Side-chain replacements in a minibinder against the GTP-binding protein Era

The target is the GTP-binding protein Era from Rhodospirillales, possibly a single domain of it.

Target sequence: MAEPRVRTEFWVKAQLRLCDQAMLPAFVRRRGDSDAGVVIVKLDRMNGTSEVFVQARAGDGSRGWVRGSGEGPVLDAEAESYIRRQLSFDPDIWVLELEDPGELYVLDGPLIT

The site comprises a helix near the target's N-terminus, the loop leading into it, a loop near the C-terminus and an arginine on a strand. The binder is a helical protein of 75 residues.

Starting binder sequence: QKDEDLAIEIIERIGEERKDLYEKLKDSPEFEEFFNELVEELKEEYGDEDFEEELIELFIDFFEQFIEIRKKKQQ

Structure prediction before any mutation:
């Protein structure tokens, strides 16, 4: 089956546009593969902690997100170490960072547990 | 006129499948700006109709994000 696919770059641009409308500072820290790169979202809580999420697929094939480290906000250094490790395994990953102390951002899909 | 047809199809499809979302957003100037900018990005990057079902699901997710973020800002 040919798998139609929305390009990762379009998804990222849509998120940047969404954040701009909400006055949430957002930026692409690292550009990955335009067509199929996995996205890591880092939510900087601006208090020395951050939350990291990685695009993933559930067992039933549906799209979602996996928390990258911890069970809640972690120290920024821990978030950065996680991101660096993921990039060492997959250099095609995108890193999107938001400055979100108010917890305004919501992911476009569920957390996979 | 393919791009215009696609934008119309997206809105009509969402209005049929998720009327609740459409009703919340149809009279919002902020949403109209957001949607129009997404359609412009889509026209620049796609000419392939094979993405229609996945595209609709993606736009539904974007609509839900927009609504939820706006609701949080008002709190």

All structures and binding effects described here are computed, and however reasonable they seem, none has been measured.

In the starting design, which is the first baseline, binder helices 3 and 4 lie against Phe10, Trp11, Ala14 and Leu18 of the target helix. Acidic binder side chains pair with target Arg7, Lys13, Arg17 and Arg63, and the end of helix 4 meets the target loop from Glu103 to Asp108. Each design is made from the current baseline, and its replacements are carried forward only if it becomes the new one.

E54D scores level with the baseline. Binder Glu54 lies against target Arg5 and Val6 and hydrogen-bonds to the Val6 backbone, whereas the shorter aspartate touches Pro4 instead. That hydrogen bond therefore appears dispensable.

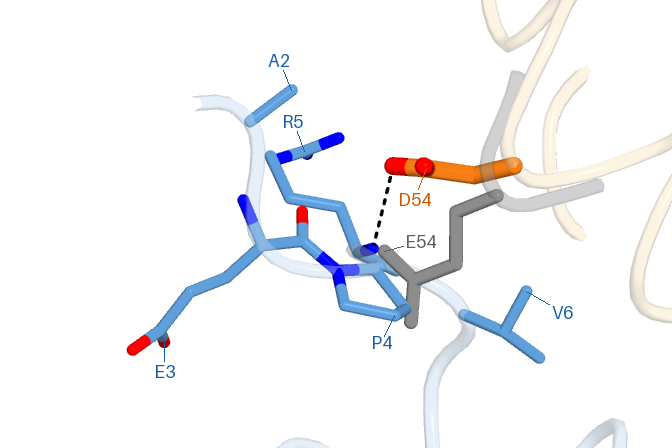
E54D near target Pro4, Arg5 and Val6, with the old side chain gray, the new one orange and target residues blue. Throughout, dashed lines are the polar contacts of just the one model drawn; the text counts only contacts that most of the models share.

L42M/F62Y is a far poorer predicted binder. Binder Met42 keeps the leucine's contact with target Phe10. At position 62, tyrosine trades target Trp11 for Leu18 and hydrogen-bonds to its backbone, while binder Phe51 and Phe59 lose contacts. The added hydroxyl may be hard to accommodate, although either replacement could be responsible.

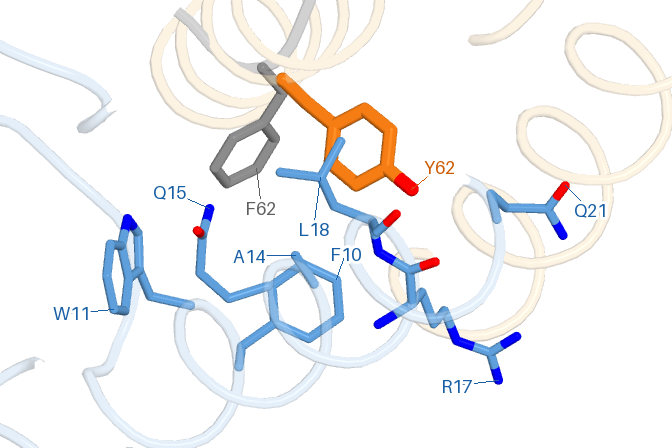
F62Y beside target Trp11, Ala14 and Leu18.

F62V outperforms the baseline in silico and takes its place. The phenyl ring rests on target Trp11 and Ala14, whereas valine only grazes Ala14 and Gln15. However, binder Leu58 now reaches Trp11, and binder Gln65 gains a hydrogen bond to target Tyr105. A smaller side chain plausibly lets helix 4 settle more comfortably.

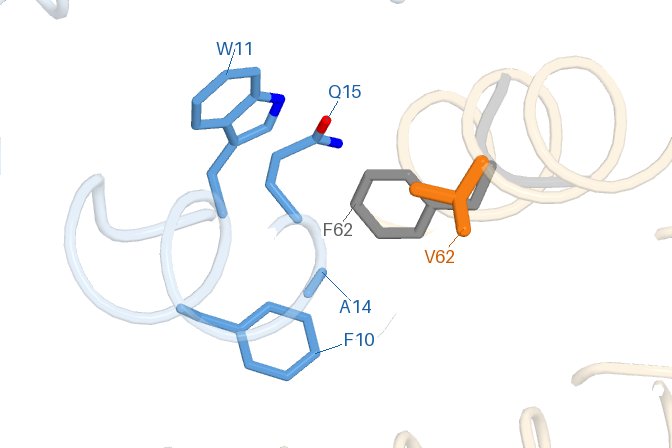
F62V beside target Trp11, Ala14 and Gln15.

E41K/K73R is predicted to weaken binding. Binder Glu41 touches target Phe10 and Lys13 and forms a salt bridge with Arg17, but lysine finds no lasting partner. Binder Arg73 keeps the old contacts and adds a hydrogen bond to the target Met23 backbone. Charge reversal beside basic target residues is the likelier cause.

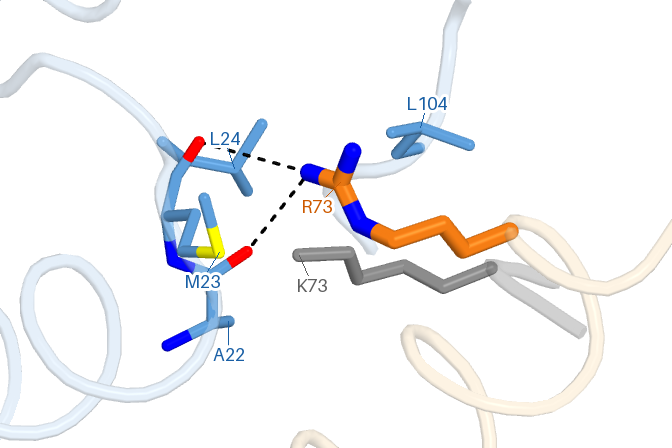
K73R near target Ala22, Met23 and Leu104.

F34W scores below the baseline. Tryptophan retains the contacts with target Arg17, Leu18 and Gln21 and adds a hydrogen bond to the Arg17 backbone. Binder Glu37 and Glu41 lose packing against target Arg17 and Phe10, respectively, suggesting that the larger ring disturbs the fit of helix 3.

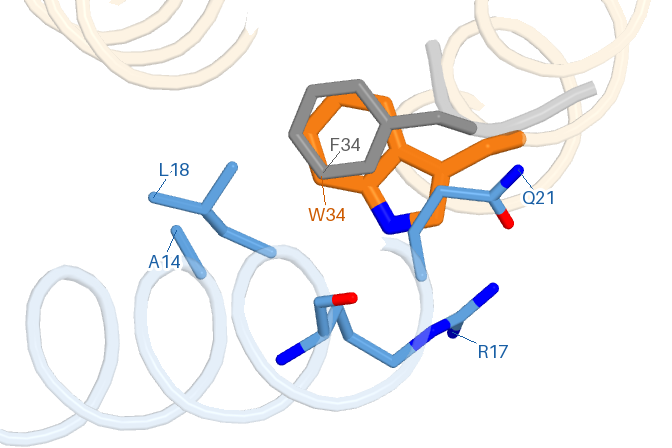
F34W beside target Arg17, Leu18 and Gln21.

D61S leaves predicted binding essentially unchanged. Serine gives up a salt bridge with target Arg63 but also removes a negative charge near target Asp108, and the two effects may cancel.

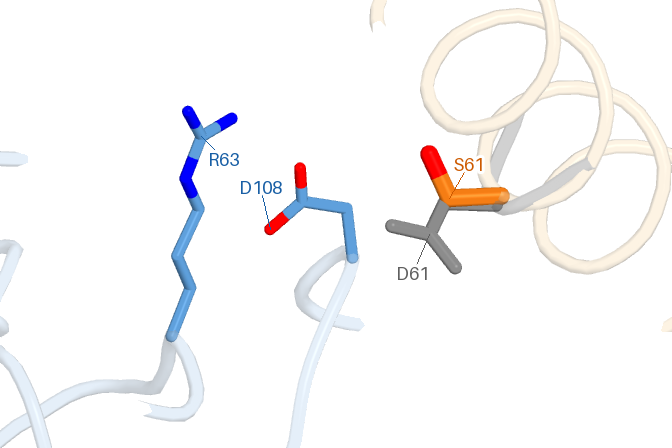
D61S near target Arg63 and Asp108.

E54Q/L55Q is computed to be unfavorable. Binder Gln54 extends its contact from target Val6 to Pro4 and Arg5. Binder Leu55, however, covers target Val6 and Phe10, and glutamine there merely brushes Val6. Lost hydrophobic cover or the lost charge at position 54 could account for the decline.

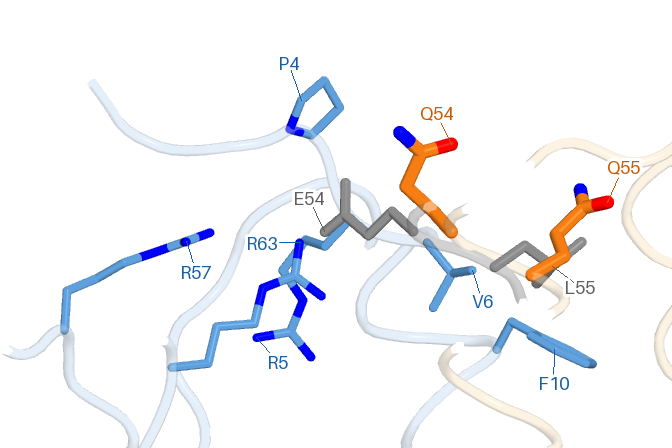
E54Q/L55Q near target Pro4, Arg5, Val6 and Phe10.

E37A/L55T is predicted to strengthen binding, and both replacements join F62V in the baseline. Binder Ala37 still touches target Arg17 without the former salt bridge, while Thr55 retains little of the leucine's contact. Elsewhere, binder Glu45 gains packing against target Phe10, and binder Glu54 against Pro4. These contacts do not readily explain the gain, though alanine's preference for helices may contribute. A large hydrophobe at position 55 is apparently unnecessary.

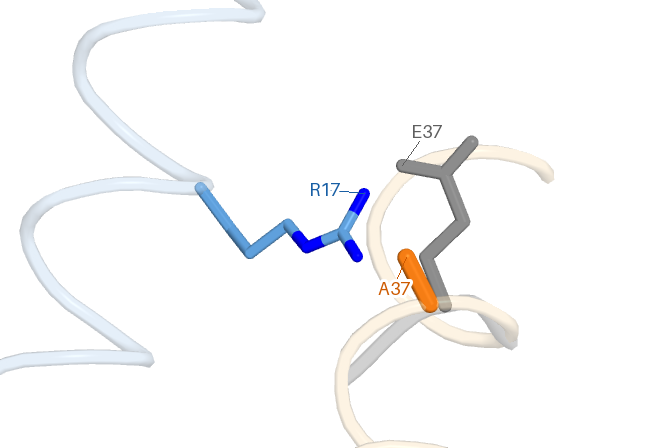
E37A beside target Arg17.

L42Y/D61S performs much like the baseline in silico. Tyrosine meets target Phe10 as leucine does, and serine again removes the like charge near target Asp108, with no net benefit from the pair.

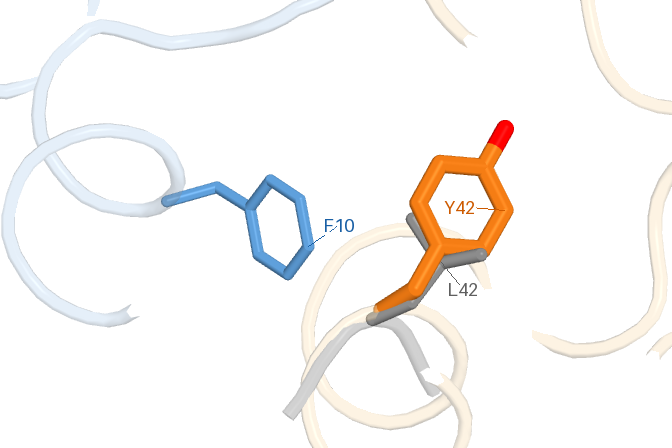
L42Y beside target Phe10.

D27N/E41T scores far below the baseline. Binder position 27 makes no stable target contact with either side chain. Thr41 still touches target Phe10 and Lys13, but offers Arg17 a hydrogen bond in place of a salt bridge. With binder Glu37 already gone, this charge pairing may matter all the more.

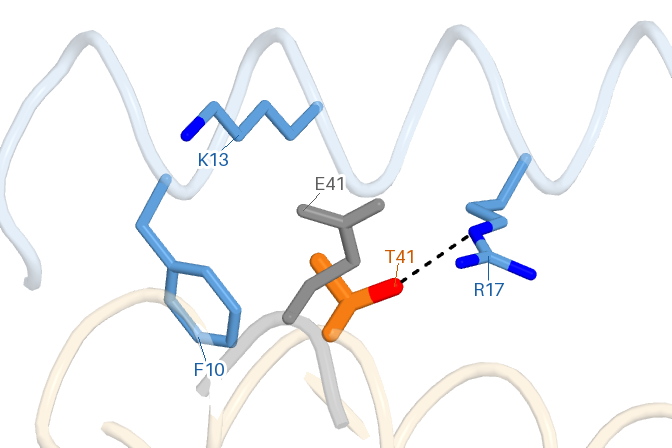
E41T beside target Phe10, Lys13 and Arg17.

E45L/E54D underperforms in silico. Leucine at binder position 45 broadens the packing but forfeits salt bridges with target Arg7 and Lys13. Binder Asp54 leaves target Pro4, Arg5 and Val6 to pair with Arg7, and binder Tyr46 loses its hold on Arg7 and Phe10. The cost may lie in this wider rearrangement.

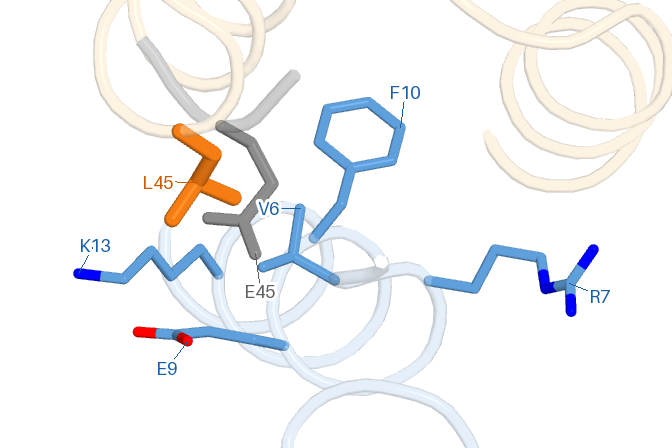
E45L near target Arg7, Glu9, Phe10 and Lys13.

F34S/I69E is computed to be strongly unfavorable, and its placement on the target is too uncertain to assign contacts. In the baseline, binder Phe34 and Ile69 both touch target Leu18. A small polar residue and a charged one presumably strip this patch of its hydrophobic partners.

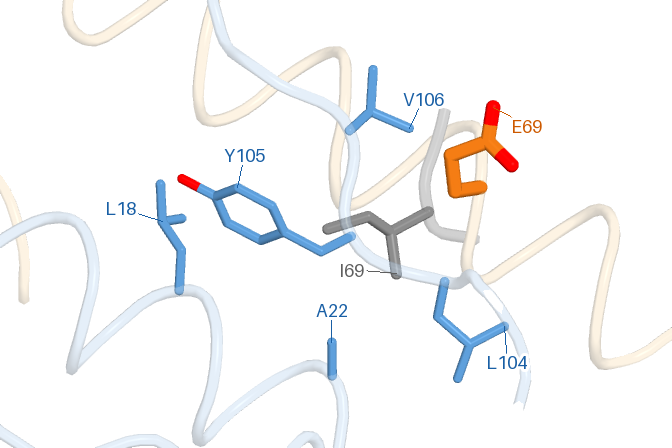
I69E with target Leu18, Ala22, Leu104 and Tyr105.

L38M/E45R is predicted to weaken binding greatly. Binder Met38 spreads beyond target Ala14 to Phe10 and Arg17. Binder Arg45 pairs with target Glu9 but puts positive charge beside Arg7 and Lys13, the glutamate's former partners. Repulsion, crowding by methionine or both may be at work.

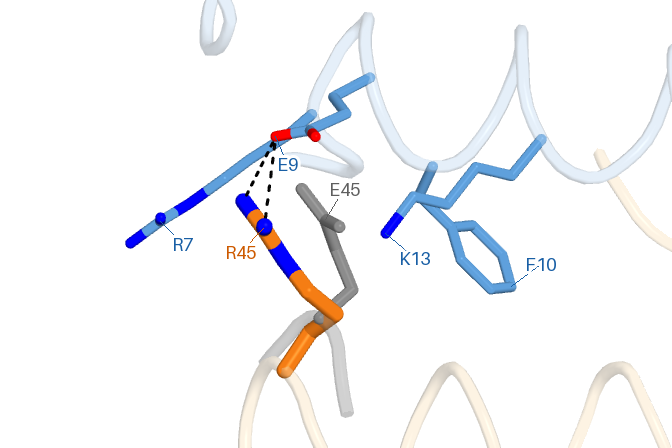
E45R near target Arg7, Glu9 and Lys13.

F34L/E54D is a better predicted binder and becomes the baseline. Leucine preserves the contacts with target Arg17, Leu18 and Gln21, and binder Asp54 narrows its contact to target Arg5, hydrogen-bonding to its backbone. Binder Glu33 gains a hydrogen bond to target Gln21, and binder Glu40 a salt bridge with Arg17. Since E54D alone is neutral in the starting design, reduced bulk at position 34 is a plausible cause, but the backgrounds differ.

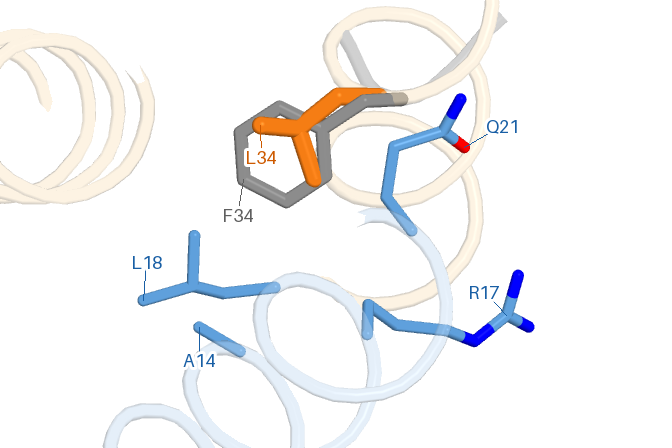
F34L beside target Arg17, Leu18 and Gln21.

D27N/K73L is computed to be neutral. Binder Leu73 stays against target Leu104 while losing the lysine's hydrogen bond to the Ala22 backbone. Binder Asn27 again has no lasting contact, and its tolerance here points to E41T as the liability in the earlier pair.

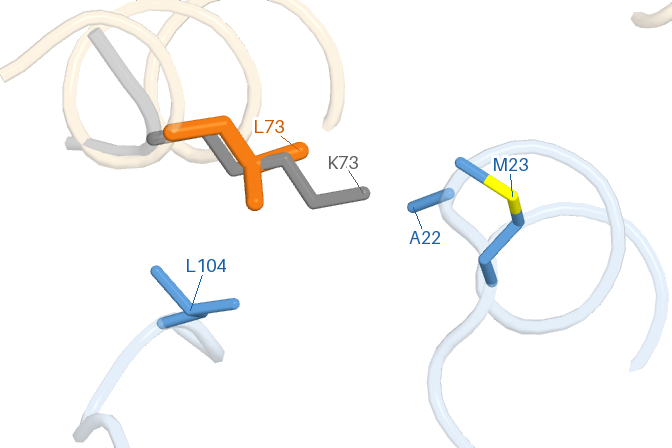
K73L near target Ala22 and Leu104.

L38K/F66M underperforms by a wide margin in silico. Binder Lys38 abandons the leucine's contact with target Ala14. Binder Met66 keeps target Leu18 but loses Gln21 and Ala22, and binder Leu34 also slips off Leu18 and Gln21. A charge in this hydrophobic patch is probably costly, although loss of the ring may contribute.

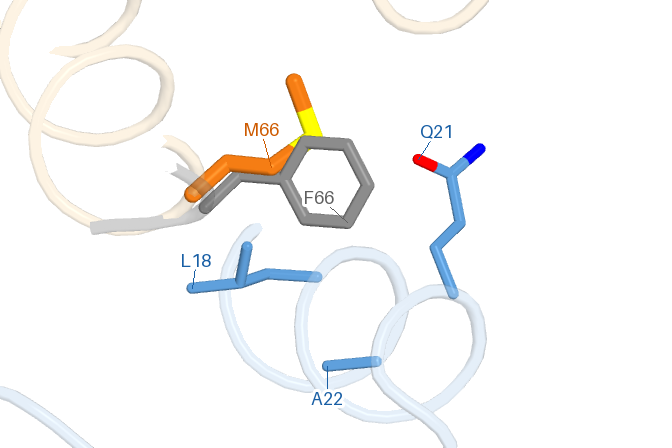
F66M beside target Leu18, Gln21 and Ala22.

E45I/E57N scores on a par with the baseline. Binder positions 45 and 57 lose their salt bridges with target Arg7 and Arg63, respectively. Isoleucine keeps the main-chain hydrogen bond to Arg7 and lies against target Glu9, Phe10 and Lys13. This packing, with relief of the repulsion from Glu9, may compensate.

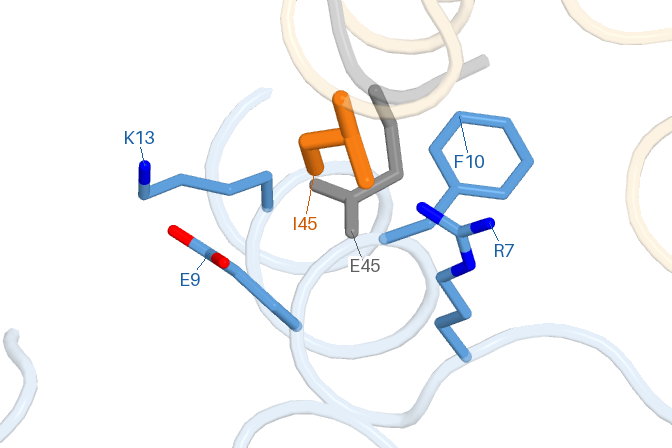
E45I near target Arg7, Glu9, Phe10 and Lys13.

E49R/F66Y has little effect on predicted binding. Binder loop position 49 goes from a glancing contact with target Arg7 to none that persists. Binder Tyr66 covers target Leu18, Gln21 and Ala22 as phenylalanine does, suggesting that either ring serves.

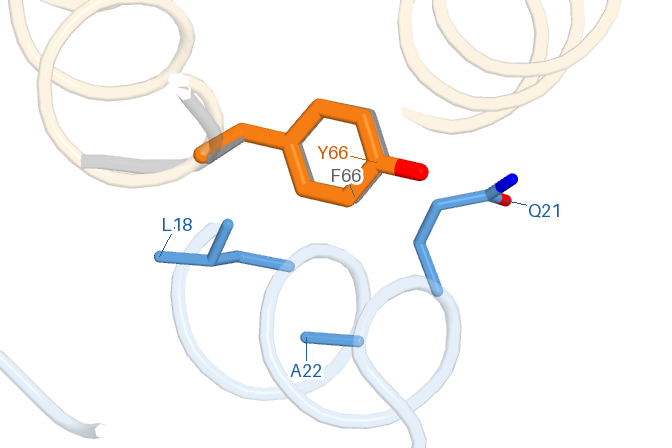
F66Y beside target Leu18, Gln21 and Ala22.

The best design overall carries F34L/E37A/E54D/L55T/F62V. It is a far better predicted binder than the starting design, and its interface is modelled with confidence.

Final binder sequence: QKDEDLAIEIIERIGEERKDLYEKLKDSPEFEELFNALVEELKEEYGDEDFEEDTIELFIDVFEQFIEIRKKKQQ

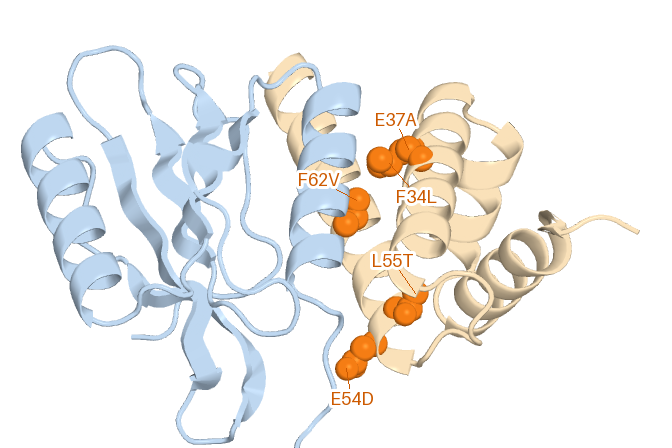
The final complex, with the target pale blue, the binder pale orange and side chains that differ from the start as orange spheres.

The predictions favor a binder that covers target Phe10, Trp11, Ala14 and Leu18 with a hydrophobic face of moderate bulk. Binder Leu34, Leu38, Leu42, Tyr46, Leu58, Val62 and Phe66 provide it, with aliphatic side chains preferred at positions 34 and 62 and tyrosine tolerated at 42 and 66. Binder Gln65 adds hydrogen bonds, and Ile69 hydrophobic contact, at the target's C-terminal loop. Along the edge, the predictions favor glutamate at binder position 41, facing target Arg17, while position 45 accepts glutamate or isoleucine. Small residues at binder positions 37 and 55 are favorable as a pair, and the charges at 57, 61 and 73 appear dispensable.

The features to avoid, inferred mostly from paired replacements, are oversized rings at binder positions 34 and 62, polar or charged residues at 34, 38 and 69, loss of the acid at 41, and positive charge facing target Arg7, Lys13 and Arg17.